How a small helical protein meets a DUF2513 domain, one substitution at a time

The target is a DUF2513 domain-containing protein from Pseudoramibacter, and the sequence used here may be one domain of it. The binder is a minibinder, a small designed protein of 68 residues. The structures described here are computed, not measured, and so are the outcomes: each verdict on binding is a prediction that rests on a score of the modelled interface.

Target sequence: MKLNNDCVRDILLCIEGLSFGQTLEIPDLLNAYPQYSEDELTYTCLKLSEANLIECQIYTYINMSVPGISRIMDLTSEGHQFINKIRDKTVWAKIKSKLPEAVINSIPALIQAINSLAMK

Starting design: SSVQERYLALAEEFTDKNGKPINKALFFRDYERLKSGKMSYDEFMRRQLSRVDDEDYKRAVLDILREQ

Modelled complex:
Amino acid sequence: MKLNNDCVRDILLCIEGLSFGQTLEIPDLLNAYPQYSEDELTYTCLKLSEANLIECQIYTYINMSVPGISRIMDLTSEGHQFINKIRDKTVWAKIKSKLPEAVINSIPALIQAINSLAMK
Amino acid sequence: SSVQERYLALAEEFTDKNGKPINKALFFRDYERLKSGKMSYDEFMRRQLSRVDDEDYKRAVLDILREQ
């Protein structure tokens, strides 16, 4: 599945808005962003967790082919640093217009691309 | 239209207390707790208004809930 950079930003903004101890579940994100499928939201959260930008509770059962997400809990320190760079809608639009046409299919590659475009 | 559709349209017309886009996922999280009986109506409304302090917004949310 391809990474959707707008989905990444939307999820990070939602998690940033949580009070300490509050959590989200995938249905909350699906209701808020019906343009994204449940699979796309789950995939994006898994990739954000792998890159250490968010904390989630992940579950597997014996017959599952992919992990599920039971709770989306917090941004990490790295997640906070990342969202600070892309929070502003105008800044985000400029960043997207300058991203390489080579598809950025990983969160680490997206971070590197944004850091190369970073404010001076 | 559904609560989801009406709220998504409403959220586009308002900002939070800090002038930022409303966190729509928090509304739906609270709404699920309201529906399941884990959150009272008074607590639900208190949470919504703590994020968006606007009388037109309050009335619109109440109207959406009334269609239950």
């Amino acid at each position: 599945m391809k990474l959707n950079n707008d989905c990444v930003r939307d999820i990070l903004l939602c998690i940033e808005g949580l009070s300490f101890g509050q959590t989200l579940e995938i249905p909350d994100l699906l209701n808020a962003y019906p343009q994204y499928s449940e699979d796309e939201l789950t995939y994006t959260c898994l990739k954000l967790s792998e890159a250490n930008l968010i904390e989630c509770q992940i579950y597997t059962y014996i017959n599952m082919s992919v992990p599920g997400i039971s709770r989306i809990m917090d941004l990490t320190s790295e997640g906070h640093q990342f969202i600070n760079k892309i929070r502003d809608k105008t800044v985000w639009a400029k960043i997207k217009s300058k991203l390489p046409e080579a598809v950025i299919n990983s969160i680490p590659a997206l971070i590197q691309a944004i850091n190369s475009l970073a404010m001076k | 239209s559904s609560v989801q559709e009406r709220y998504l349209a409403l959220a586009e017309e308002f900002t939070d207390k800090n002038g930022k886009p409303i966190n729509k996922a928090l509304f739906f999280r609270d709404y699920e707790r309201l529906k399941s009986g884990k959150m009272s109506y008074d607590e639900f409304m208190r949470r919504q208004l703590s994020r968006v302090d606007d009388e037109d917004y309050k009335r619109a949310v109440l109207d959406i809930l009334r269609e239950q």

In the starting model, the binder lays two of its helices and the loop between them against the target. From helix 1, Q4 hydrogen-bonds to the backbone of the target's N31, and L8 packs on the target's A32 and P34. In the loop, N23 hydrogen-bonds to the backbone of the target's C14. Helix 2 supplies the rest. K24 hydrogen-bonds to the backbone of A32 and lies against A32 and Y33, A25 nestles against C14, L24 and D28, L26 meets L18, and F28 covers N31 and A32. Further along, R29 pairs its positive charge with the target's E25 and packs on D28, though it also sits near the target's R71, another positive charge. The target surface is therefore mixed: greasy patches, exposed backbone, and acidic side chains at E25 and D28. Each variant below is compared with the parent, the best design so far.

Take F28, in the binder's helix 2. What happens if its aromatic ring is swapped for a smaller, still greasy side chain, F28→L?

The variant is far inferior by the score, so the starting design remains the parent. In the parent, F28 packs on the target's N31 and A32. With leucine there, the model no longer settles on a binding pose it can trust. Leucine is also hydrophobic, so the likely shortfall is the size and flatness of the lost ring.

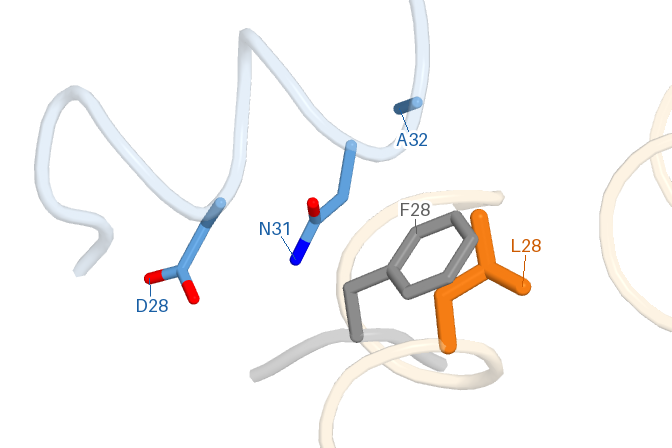
Close-up of F28→L, with the old side chain gray, the new one orange, and the target's D28, N31 and A32 blue. Each close-up shows one of several predicted models, with close polar atoms joined by dashes; the text goes by what most predictions agree on, which may be fewer bonds.

Next come two lysines, K20 in the loop before helix 2 and K38 in a later loop. Both become arginine, keeping their positive charge: K20→R/K38→R. Does such a mild pair of changes matter?

It is predicted to boost binding by a large margin, and both substitutions are carried forward in the new parent. The contacts don't explain why. K20 only grazes the target's R87, and R20 ends up with its like charge close to that same residue, which would not normally help. Residue 38 has no steady contact with the target before or after. Because the two changes came together, neither can be given the credit.

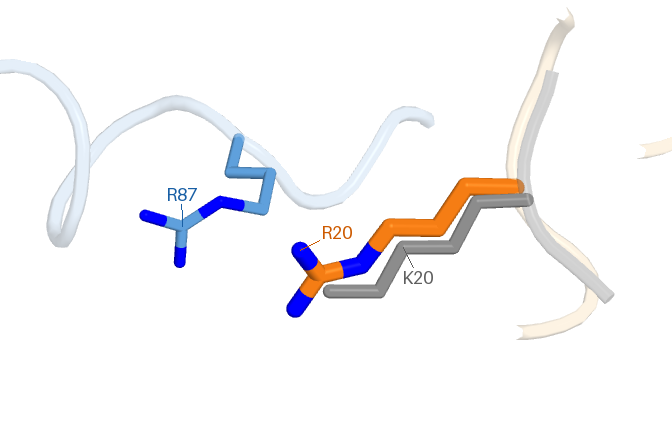
Close-up of K20→R, with the target's R87 drawn.

Now helix 3, where Q48 is neutral and polar. What does a negative charge do there, in Q48→E?

The score hardly moves; the variant ranks about level with the parent, which stays as it was. Neither Q48 nor E48 holds a steady contact with the target. The model does show R29 losing its salt bridge with the target's E25, along with its closeness to R71. One is a favorable pairing and the other an unfavorable one, so the two losses may roughly cancel.

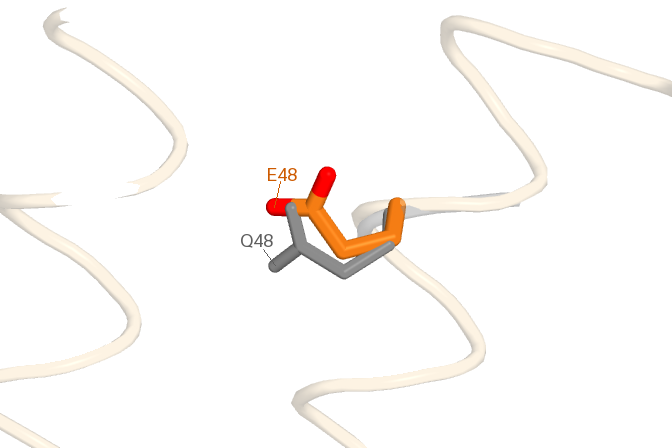
Close-up of Q48→E, where no target residue is close enough to be drawn.

Two positions in helix 2 change at once: L26→K/R29→W. One swaps grease for charge, the other charge for a large aromatic ring. Is the trade a good one?

The pair is predicted to bind worse, and the parent is kept. In the parent, L26 lightly touches the target's G17, L18, Q22 and L24, while R29 packs on L24, E25 and D28 and forms a salt bridge with E25. The new K26 hydrogen-bonds to the backbone of G17 and still packs on L18. W29 hydrogen-bonds to the backbone of T23, and its own backbone bonds to D28. Yet the salt bridge is gone, and the binder's K24 no longer packs on Y33. Those losses may outweigh the new hydrogen bonds, but the variant can't say which substitution is to blame.

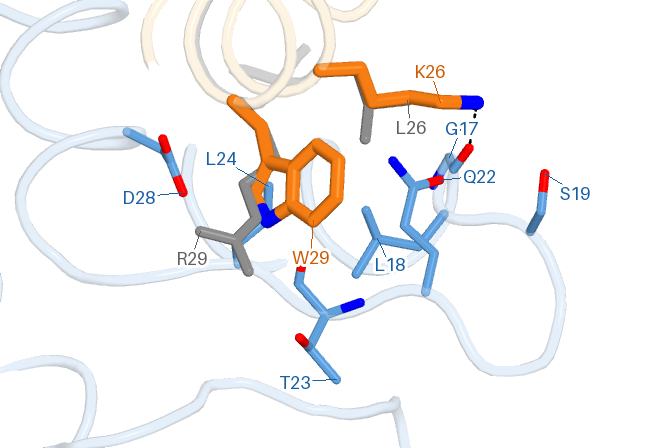
Close-up of L26→K/R29→W, with the target's G17, L18, S19, Q22, T23, L24 and D28 drawn.

Helix 4 carries a lysine at position 58. What if it becomes a greasy, branched residue, K58→I?

This one is expected to hurt badly, and the parent stands. Nothing at the interface accounts for it: neither K58 nor I58 makes a steady contact with the target. The cause may lie within the binder itself, but the contacts can't show that.

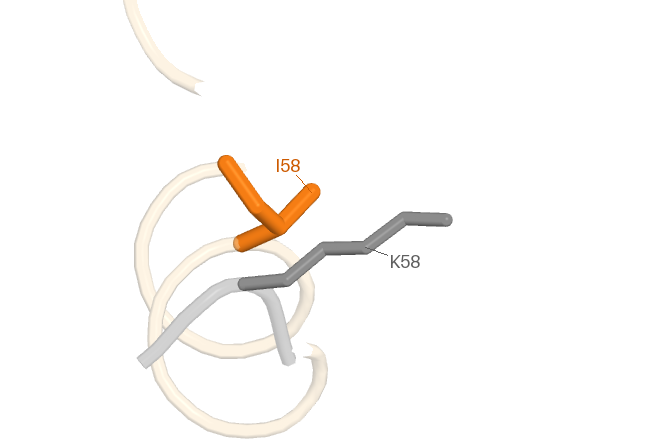
Close-up of K58→I, where no target residue is close enough to be drawn.

Back to position 29 in helix 2, this time with the charge reversed: R29→E. How does the target's surface receive it?

The variant ranks far lower than the parent, which is retained. The arginine it replaces packs on the target's L24, E25 and D28 and forms a salt bridge with E25. Glutamate would bring a negative charge to a patch that already holds two, and repulsion is the probable reason that the model finds no dependable pose.

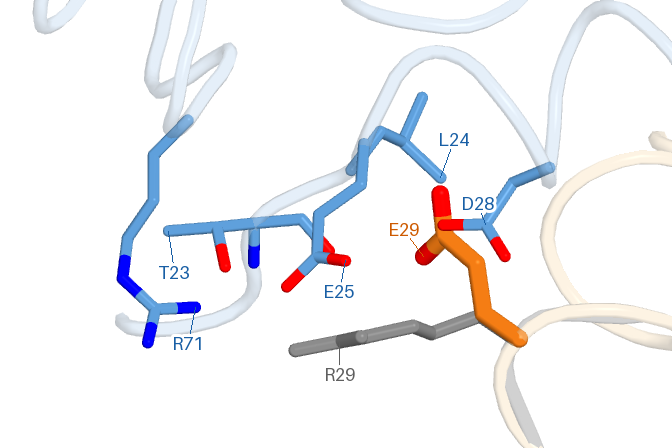
Close-up of R29→E, the variant laid onto the parent's pose, with the target's T23, L24, E25, D28 and R71 drawn.

The same arginine can instead be cut back to almost nothing, R29→A. Does the interface miss it?

By the score, the variant is superior, and A29 joins the parent. This happens even though the salt bridge with E25 disappears and A29 only skims the target's T23, L24 and D28. Elsewhere there are gains: the binder's L26 now packs on G17 as well, and D30 hydrogen-bonds to the target's Q22. A small side chain at 29 may leave its neighbors room to settle more closely.

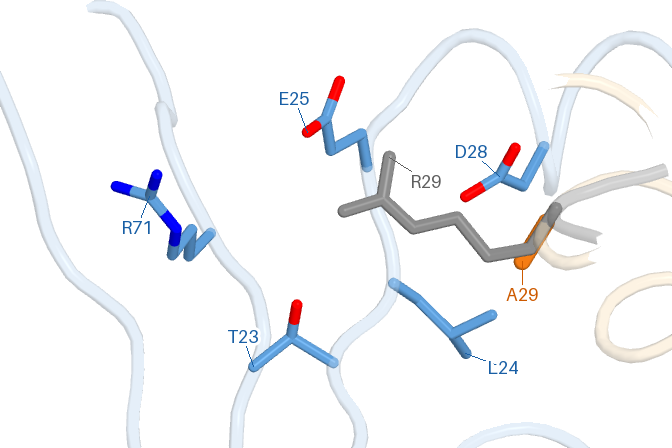
Close-up of R29→A, with the target's T23, L24, E25, D28 and R71 drawn.

In the loop just ahead of helix 2 sits N23, small and polar. Could a large aromatic residue with a hydroxyl group take over, as in N23→Y?

Binding is predicted to be much worse, so N23 is kept in the parent. Asparagine packs on the target's C14 and hydrogen-bonds to its backbone. Tyrosine is polar too, but far bulkier, and the likely trouble is that it doesn't fit in this spot. The model offers no reliable placement for the variant.

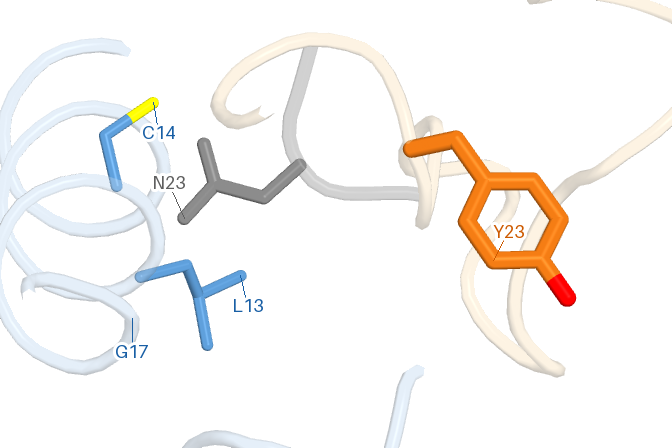
Close-up of N23→Y, the variant laid onto the parent's pose, with the target's L13, C14 and G17 drawn.

Toward the far end of helix 2 is R33. What follows from trading its charge for a neutral amide, R33→Q?

The change is predicted to diminish binding severely, and the parent is unchanged. That is hard to read from the interface, since R33 does no more than brush the target's T23. With glutamine there, the modelled pose is no longer trustworthy, and the contacts don't say why.

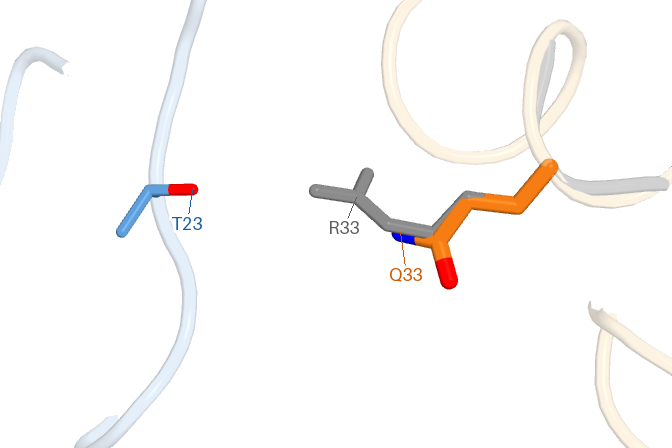
Close-up of R33→Q, the variant laid onto the parent's pose, with the target's T23 drawn.

Two greasy positions in helix 2 now change together, A25→L/F28→M: one side chain grows, and the other swaps its ring for a flexible chain. Does the hydrophobic contact survive the reshaping?

It ranks far below the parent, which carries on. A25 packs on the target's C14, L24 and D28, and F28 on N31 and A32; the double variant has no pose the model can vouch for. Both new residues are hydrophobic, so a poor match of size and shape is the likelier problem. Which of the two matters more can't be told from this variant.

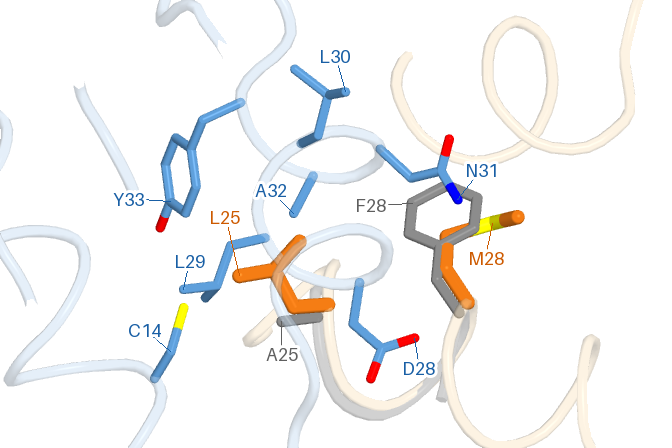
Close-up of A25→L/F28→M, the variant laid onto the parent's pose, with the target's C14, D28, L29, L30, N31, A32 and Y33 drawn.

F28 can also be trimmed alone, down to a single methyl group: F28→A. How much does the ring contribute?

A great deal, it seems: the variant is far inferior by the score, and F28 stays in the parent. Alanine is too small to cover the target's N31 and A32 as the ring does, which probably explains why the predicted pose falls apart.

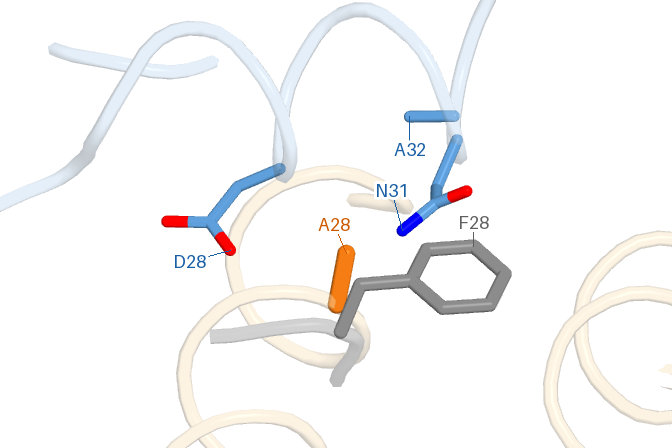
Close-up of F28→A, the variant laid onto the parent's pose, with the target's D28, N31 and A32 drawn.

K24 opens helix 2. What if its long, charged chain becomes a short, polar one, K24→T?

This is expected to hurt binding greatly, and the parent holds. The lysine hydrogen-bonds to the backbone of the target's A32 and packs on A32 and Y33. Threonine can form hydrogen bonds too, but it is probably too short to do the same work, and no convincing pose emerges.

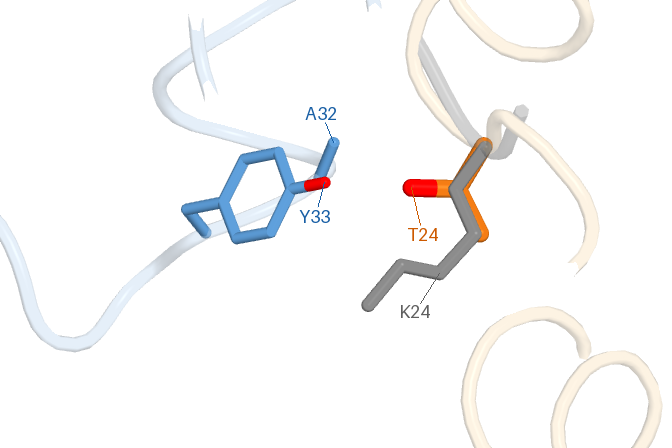
Close-up of K24→T, the variant laid onto the parent's pose, with the target's A32 and Y33 drawn.

Two alanines in helix 2 are replaced at once, A25→Y/A29→N, one by a large ring and the other by a small polar group. Is there space for them?

The pair is predicted to bind far worse, leaving the parent in place. A25 packs on the target's C14, L24 and D28, while A29 lightly touches T23, L24 and D28. Tyrosine's bulk at 25 is a reasonable suspect for the loss of a credible pose, but N29 changed at the same time, so the blame can't be assigned.

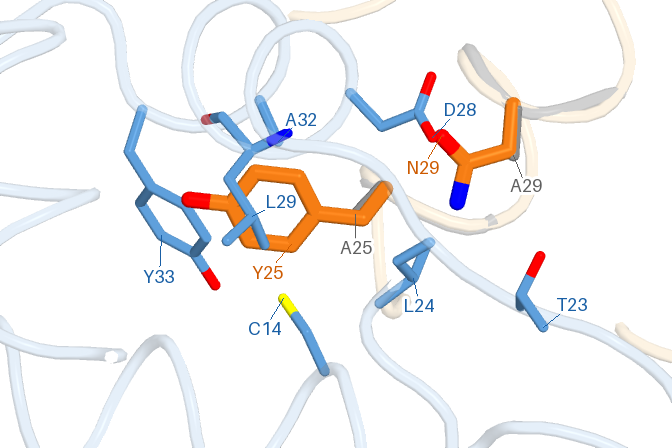
Close-up of A25→Y/A29→N, the variant laid onto the parent's pose, with the target's C14, T23, L24, D28, L29, A32 and Y33 drawn.

K24 again, now with its charge reversed but much of its length kept: K24→E. Will any charged group do?

By a wide margin, the variant ranks lower, and the parent keeps its lysine. The hydrogen bond to the backbone of A32 and the packing on A32 and Y33 belong to a pose that the model can no longer support. Glutamate is a little shorter and carries the opposite charge, so the positive charge seems to matter here.

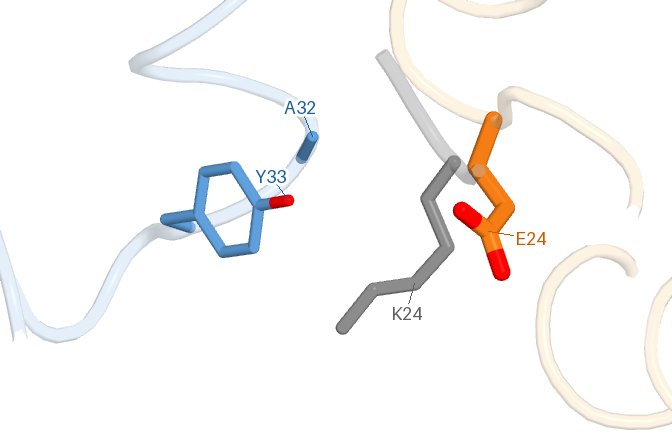
Close-up of K24→E, with the target's A32 and Y33 drawn.

If packing on A32 and Y33 is part of K24's job, could an aromatic ring do it, K24→F?

The score says no, with a large drop, and the parent remains. Phenylalanine offers plenty of greasy surface, but its side chain can't form the hydrogen bond that lysine makes to A32's backbone. That loss is a plausible reason for the lack of a confident placement.

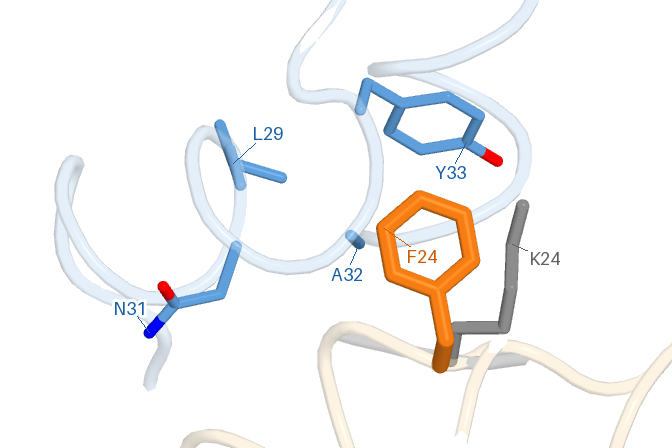
Close-up of K24→F, the variant laid onto the parent's pose, with the target's L29, N31, A32 and Y33 drawn.

E32 lies on helix 2, one turn past position 28. What does reversing its charge do, in E32→R?

The variant is predicted to bind better and becomes the new parent. E32 has no steady contact with the target, whereas R32 packs on E25 and forms salt bridges with both E25 and D28. A positive charge facing two negative ones is the natural explanation. The model also shows N23 gaining a hydrogen bond to the backbone of L13, and F28 now packing on D28.

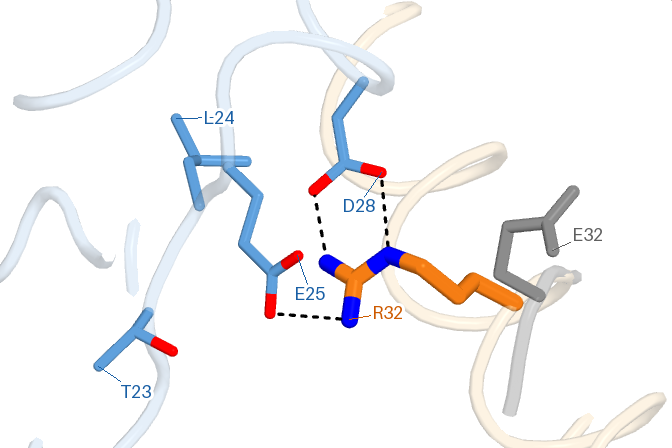
Close-up of E32→R, with the target's T23, L24, E25 and D28 drawn.

Over on helix 1, Q4 is polar. Can a greasy chain of similar length stand in for it, Q4→M?

It ranks lower than the parent, so Q4 is kept. Methionine still packs on the target's N31, but the hydrogen bond to N31's backbone is lost, and the binder's K24 stops packing on Y33. The missing hydrogen bond is the likely cost, since methionine's side chain is a poor substitute for an amide.

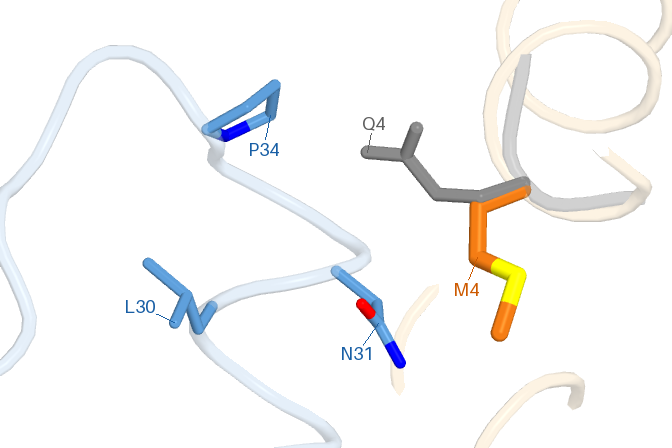
Close-up of Q4→M, with the target's L30, N31 and P34 drawn.

Finally, L26 in helix 2 is exchanged for a larger hydrophobic residue, L26→F. Does more grease mean more grip?

The variant is inferior by the score, and the parent stays. L26 packs on the target's G17 and L18; F26 packs on Q22 instead, and its backbone hydrogen-bonds to that residue. The binder's R51 gains a hydrogen bond to S19, but N23 loses its bond to L13's backbone, and A29 no longer packs on D28. The bulkier ring probably fits less well against G17 and L18.

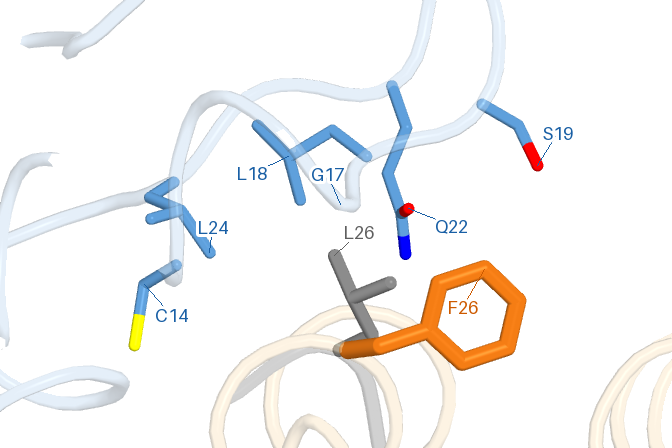
Close-up of L26→F, with the target's C14, G17, L18, S19, Q22 and L24 drawn.

The best design overall is therefore the parent that carries K20→R, K38→R, R29→A and E32→R. It is predicted to bind far better than the starting design, and its modelled interface is a confident one.

Final design: SSVQERYLALAEEFTDKNGRPINKALFFADYRRLKSGRMSYDEFMRRQLSRVDDEDYKRAVLDILREQ

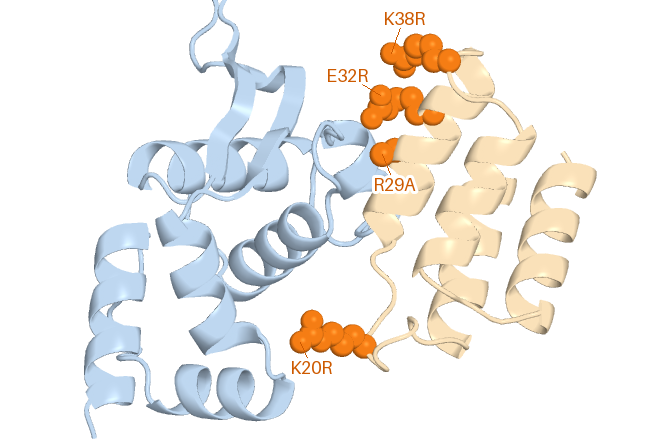
The whole final complex, with the target pale blue, the binder pale orange, and the side chains that differ from the start shown as orange spheres.

What does this target want from a binder? The predictions favor a helix 2 that does most of the work. At 28 they favor phenylalanine, packed on the target's N31, A32 and, in the final model, D28: leucine and alanine each fare far worse alone, and methionine does too, though alongside a change at 25. At 24 they favor lysine, which is long, positive and able to hydrogen-bond to A32's backbone; threonine, glutamate and phenylalanine all fail there. At 26, leucine suits G17 and L18 better than phenylalanine does, and lysine did no better in a paired change. At 25, small alanine looks best, but both larger residues were tried only with a second substitution.

Charge needs careful placing. The acidic pair E25 and D28 is best met by arginine at 32, with only a small alanine at 29; glutamate at 29 is to be avoided. Around this core, the predictions favor polar side chains that reach the target's backbone: glutamine at 4 for N31, and asparagine at 23 for L13 and C14, where tyrosine does badly. L8, which packs on A32 and P34, was never varied, so its importance is untested.

Some lessons have no visible cause. Arginines at 20 and 38 help greatly as a pair, while K58→I and R33→Q hurt badly, though none of these positions makes much contact with the target. The predictions favor leaving K58 and R33 alone, and they are a reminder that a list of contacts doesn't capture everything the score responds to.